Biochemist: The target is a polyketide cyclase from an unclassified Rhizobacter, with this sequence: MLQDVRIVTTSIAVPWQVVYEFARQPSLLPQWASGLAAGIVEEDGRWFGDSPMGRVQIEMAPDNPYGVLDHDVTLPDGTVFSNPMRAVANGDGCELSFTVFRADGVDSAQFEKDCAHVAGDLQALKRLMESRAHR

The starting binder is this nanobody: QVQLVESGGGLVQAGGSLRLSCAASGSISGNNVMGWYRQAPGKQRELVAAINSGGSAEYADSVKGRFTISRDNAKNTVYLQMNSLKPGDTAVYYCNLEQWLGRIRATYWGQGTQVTVSS

Structural biologist: The structures and all effects on binding come from computation, not experiment.

Biochemist: What does A106R do in the nanobody's CDR3?

Structural biologist: A106 rests against the target's M53. The mutation is predicted to weaken binding sharply, and the variant cannot be placed reliably on the target. A long, charged side chain probably fits poorly where a methyl group meets methionine.

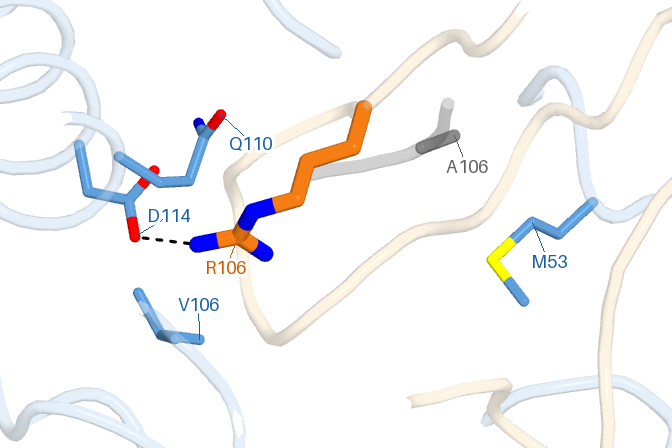
A106R, with the old side chain in gray, the new one in orange and target residues M53, V106, Q110 and D114 in blue. Throughout, dashed lines are the polar contacts of just the one model drawn; the discussion ignores those that don't recur across predictions.

Biochemist: What about I104L, in the same loop?

Structural biologist: I104 sits against the target's M53, V73 and F81. The swap is predicted to be harmless. Leucine keeps M53 and F81 but loses V73, with a few contact shifts elsewhere. This hydrophobic patch seems to accept either shape, and the starting design remains the baseline.

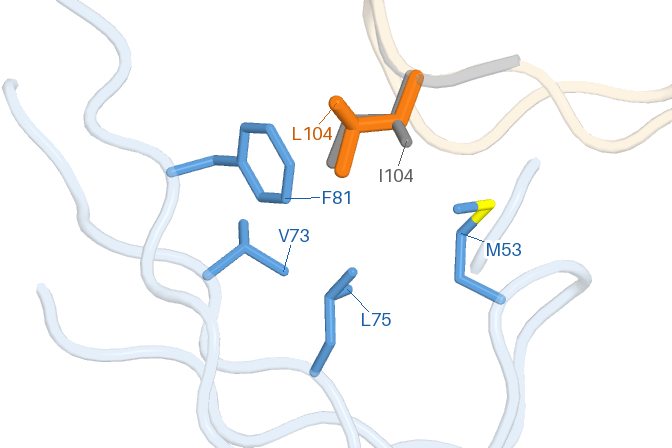
I104L with target residues M53, V73, L75 and F81.

Biochemist: And L101H, also in CDR3?

Structural biologist: L101 nestles among the target's G35, L36, M53 and V56. With histidine, the modelled interaction gets much weaker, and no trustworthy binding arrangement emerges. A polar ring is probably a poor match for that greasy pocket.

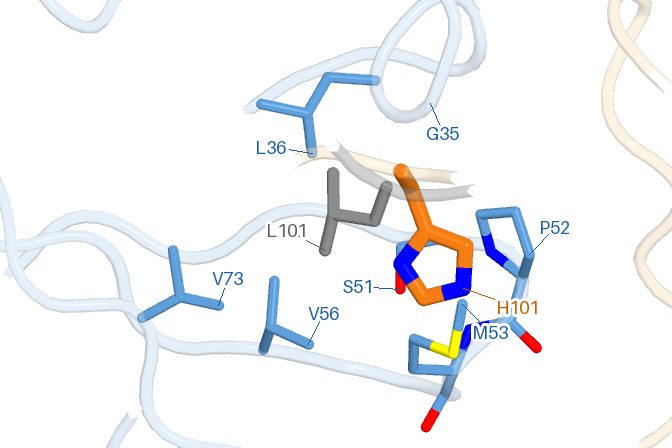
L101H laid onto the baseline's pose, with target residues including G35, L36, M53 and V56.

Biochemist: What happens with the CDR3 charge reversal R105E?

Structural biologist: R105 lies against the target's Q110 and forms a salt bridge with its D114. The variant underperforms in silico. Its placement is uncertain, but glutamate would presumably turn the attraction to D114 into repulsion.

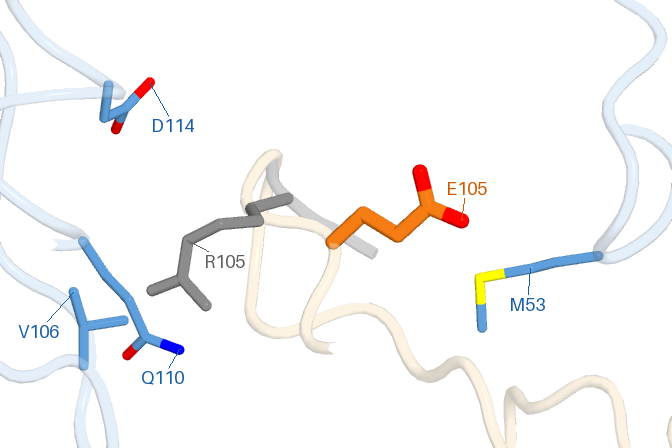
R105E with target residues M53, V106, Q110 and D114.

Biochemist: How does G102E fare, in the middle of CDR3?

Structural biologist: G102 only grazes the target's H117, V118 and D121. The mutation is predicted to strengthen binding and joins the baseline. Glutamate hydrogen-bonds to the target's H71 and N83 and lies against H71 and F98, although the binder's W100 loses contact with target K113. The new side chain appears to fill unused space and find polar partners there.

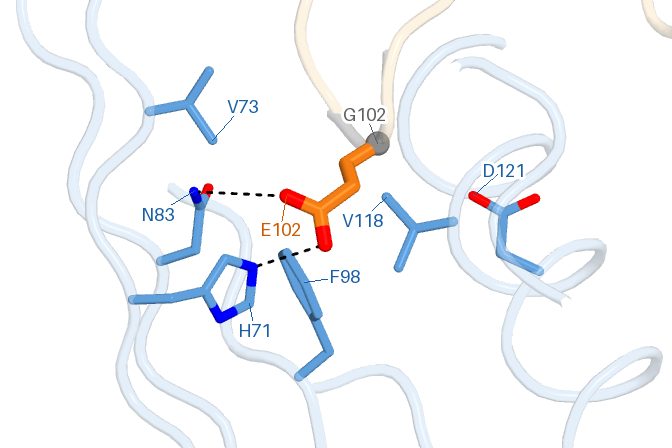
G102E with target residues including H71, N83 and F98.

Biochemist: With E102 in place, what does N31R do in CDR1?

Structural biologist: N31 brushes the target's S34 and H117 in this baseline. Predicted binding is essentially unchanged, so asparagine stays. Arginine hydrogen-bonds to S34 and the backbone of H117, touches target G120 and forms a salt bridge with target D121. The cost of desolvating and immobilizing a flexible, charged side chain may cancel those gains.

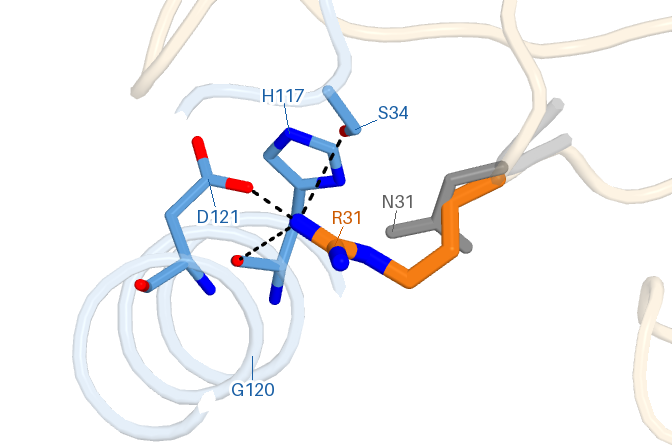
N31R with target residues S34, H117, G120 and D121.

Biochemist: Back in CDR3, what about L101N?

Structural biologist: The leucine still occupies the pocket formed by the target's G35, L36, M53 and V56. Asparagine is predicted to be very harmful, leaving no dependable model of the complex. It is close to leucine in size, so together with the histidine result this suggests the pocket needs a nonpolar occupant.

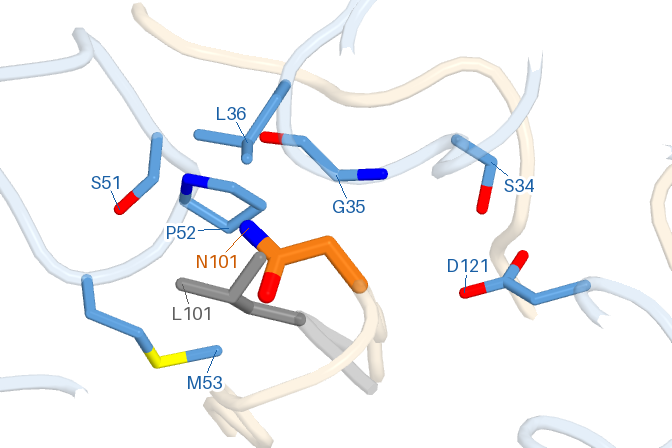
L101N laid onto the baseline's pose, with target residues including G35, L36, P52 and M53.

Biochemist: And its neighbor, with W100R?

Structural biologist: W100 leans on the target's H117 and hydrogen-bonds to its D114. The modelled interaction gets weaker. Arginine contacts target K113, D114 and H117 and makes a salt bridge with D114, but the binder's E98 trades its salt bridge with K113 for a hydrogen bond to target Q110. That trade, or losing the broad aromatic ring, may outweigh the new charge pair.

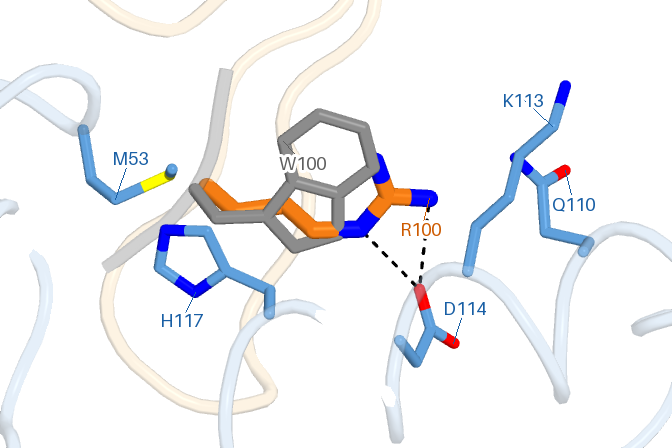
W100R with target residues including Q110, K113, D114 and H117.

Biochemist: How does I104L behave now that the baseline carries E102?

Structural biologist: I104 again contacts the target's M53, V73 and F81, and the variant again performs on a par with the baseline in silico. Leucine gives up V73, while the binder's A106 shifts from target M53 to P52. Similar hydrophobic coverage probably explains the tie, and isoleucine is retained.

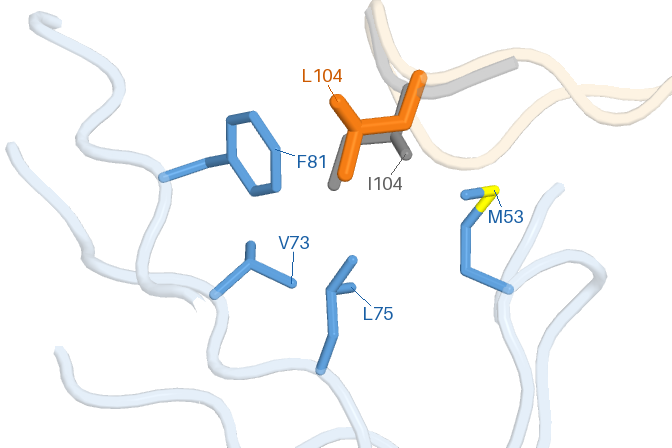
I104L in the E102 background, with target residues M53, V73, L75 and F81.

Biochemist: What does R103P do in CDR3?

Structural biologist: R103 lies along the target's F81 and V100 and hydrogen-bonds to its N83 and the backbone of S82. Proline is predicted to weaken binding greatly, and the binder's position becomes uncertain. It cannot donate those hydrogen bonds and may also distort the loop.

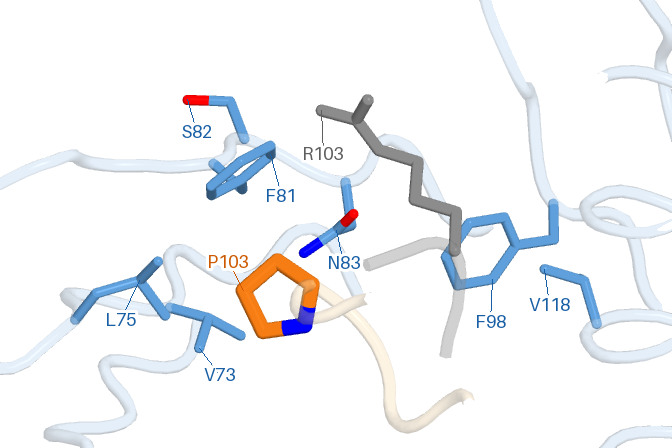
R103P laid onto the baseline's pose, with target residues including F81, S82, N83 and F98.

Biochemist: What about S27E in CDR1?

Structural biologist: S27 makes only glancing contact with the target's S51 and P52. The mutation is predicted to be neutral and is not kept. Glutamate merely skims S51, so this position is probably too peripheral for the added charge to matter.

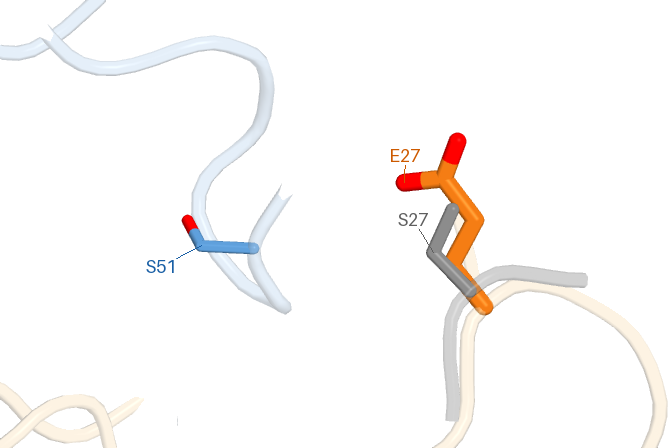
S27E with target residue S51.

Biochemist: How does R105H turn out in CDR3?

Structural biologist: R105 still touches the target's Q110 and pairs with its D114. The variant outperforms the baseline in silico, so H105 is carried forward with E102. Histidine fits against target V106, Q110 and D114 and hydrogen-bonds to D114. Elsewhere, the binder's W100 regains target K113, and its R103 adds a hydrogen bond to the backbone of target F101. A compact ring may fit better than arginine while still offering D114 a donor, which glutamate would not.

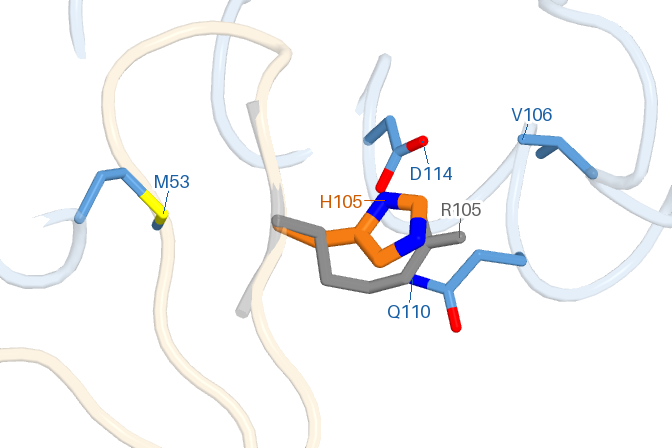
R105H with target residues M53, V106, Q110 and D114.

Biochemist: And R103L on that baseline?

Structural biologist: R103 contacts the target's F81 and V100, with hydrogen bonds to its N83 and the backbones of S82 and F101. The modelled interaction becomes far weaker, with no reliable docking geometry. Leucine lacks proline's backbone constraint, so the two results suggest that arginine's reach and polar tip matter here.

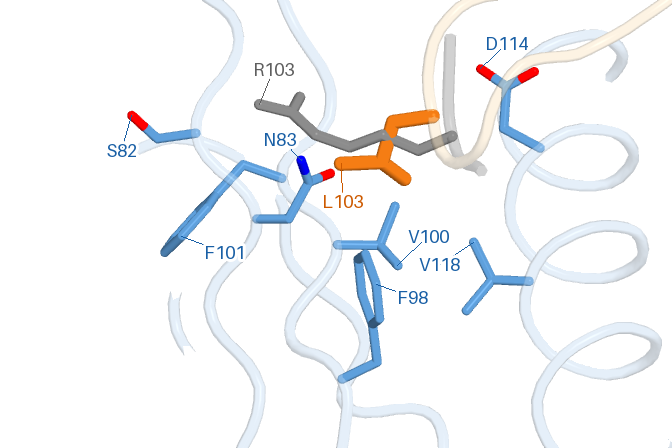
R103L with target residues including S82, N83, V100 and F101.

Biochemist: What happens with E98Y, near the start of CDR3?

Structural biologist: E98 forms a salt bridge with the target's K113 and a hydrogen bond with its Q110. Tyrosine is predicted to be severely harmful, and the complex is too uncertain to assign new contacts. Removing the charge that pairs with K113 is a likely cause, though the ring's bulk could contribute.

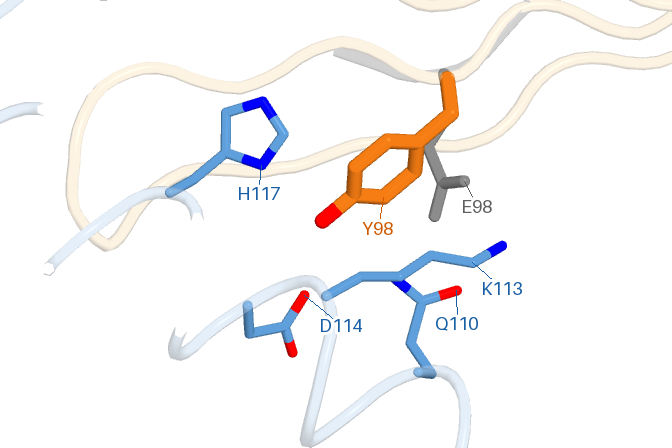
E98Y laid onto the baseline's pose, with target residues Q110, K113, D114 and H117.

Biochemist: What does S29I do in CDR1?

Structural biologist: S29 hardly reaches the target's P52. The mutation is predicted to strengthen binding greatly, and I29 joins E102 and H105 in the baseline. Isoleucine settles against target A38, D50, S51 and P52, while the binder's N31 loses a hydrogen bond to target S34. The larger, nonpolar side chain probably buries surface that serine leaves uncovered.

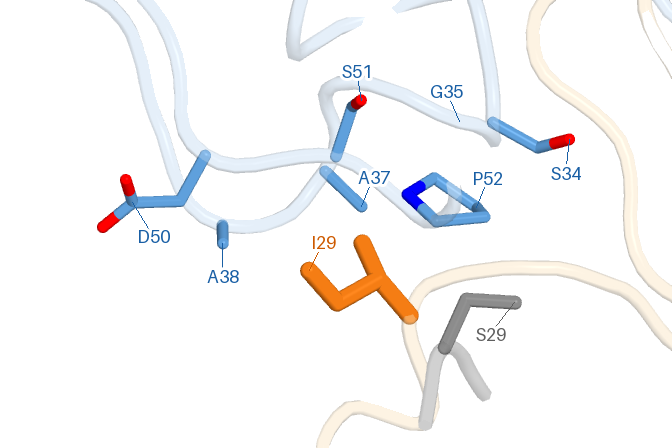
S29I with target residues including A38, D50, S51 and P52.

Biochemist: What about Y108F, at the end of CDR3?

Structural biologist: Y108 has only faint contact with the target's P52 in this baseline. The variant underperforms by a wide margin in silico. Phenylalanine touches P52 just as lightly. Among other shifts, the binder's I29 loses target A38 and S51 while gaining G35, and its E102 loses a backbone hydrogen bond to target H117. The hydroxyl may help position the loops, but the local contacts do not explain so large an effect.

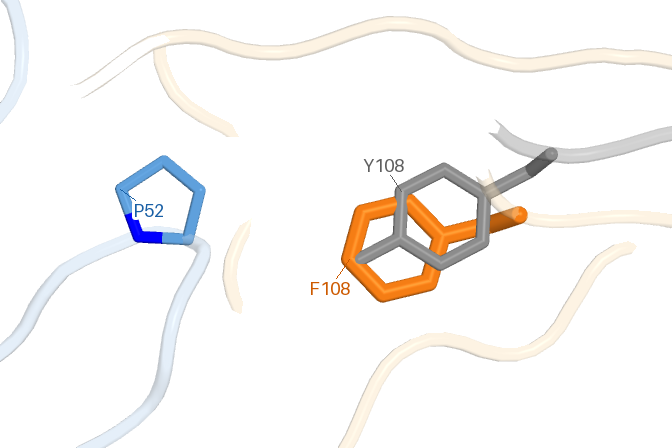
Y108F with target residue P52.

Biochemist: And G30D in CDR1?

Structural biologist: G30 just brushes the target's S34 and A37. Aspartate is predicted to weaken binding substantially. It finds no consistent partner on the target, and despite some contacts gained elsewhere, the binder's I29 loses target A38 and its H105 loses target D114. Glycine's small size or backbone freedom may be needed to seat the loop.

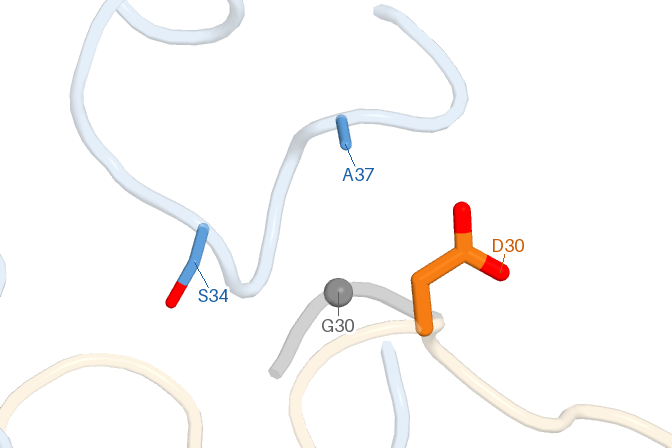
G30D with target residues S34 and A37.

Biochemist: Which design comes out best overall?

Structural biologist: The one carrying S29I, G102E and R105H. It far outperforms the starting design in silico, and its interface is predicted with confidence. Its sequence is: QVQLVESGGGLVQAGGSLRLSCAASGSIIGNNVMGWYRQAPGKQRELVAAINSGGSAEYADSVKGRFTISRDNAKNTVYLQMNSLKPGDTAVYYCNLEQWLERIHATYWGQGTQVTVSS

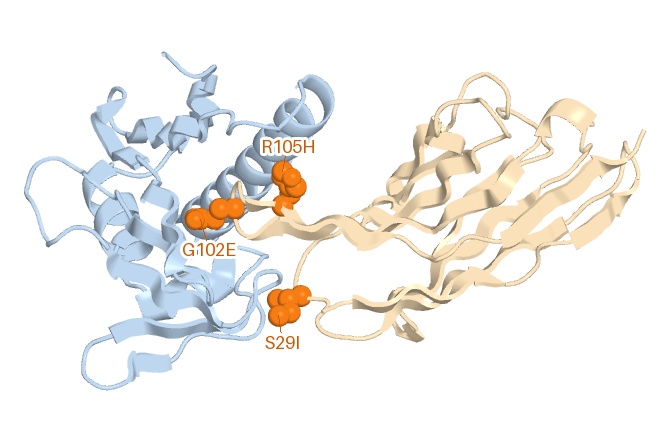
The whole final complex, with the target in pale blue, the binder in pale orange and the side chains changed by S29I, G102E and R105H as orange spheres.

Biochemist: So what does this target want from a binder?

Structural biologist: The predictions favor an interface carried by CDR3 and supported by CDR1. One part is hydrophobic: the binder's L101 fills the pocket by target L36, M53 and V56, isoleucine or leucine at 104 covers target M53 and F81, a small A106 sits beside M53, and I29 covers the target surface around A38 and P52.

The other part calls for well-placed polar groups. On the binder, the predictions favor glutamate at 98 for target K113, glutamate at 102 for target H71, and arginine at 103 for target S82 and N83. Facing the target's helix, rings that can hydrogen-bond to D114, tryptophan at 100 and histidine at 105, do better than arginine despite its salt bridge.

They argue against polar residues at binder position 101, a bulky charged one at 106, acidic ones at 30 or 105, proline or leucine at 103, tyrosine at 98, and removing the hydroxyl of Y108. Glutamate at 27 and arginine at 31 are tolerated but bring no predicted gain in binding, even where they add contacts.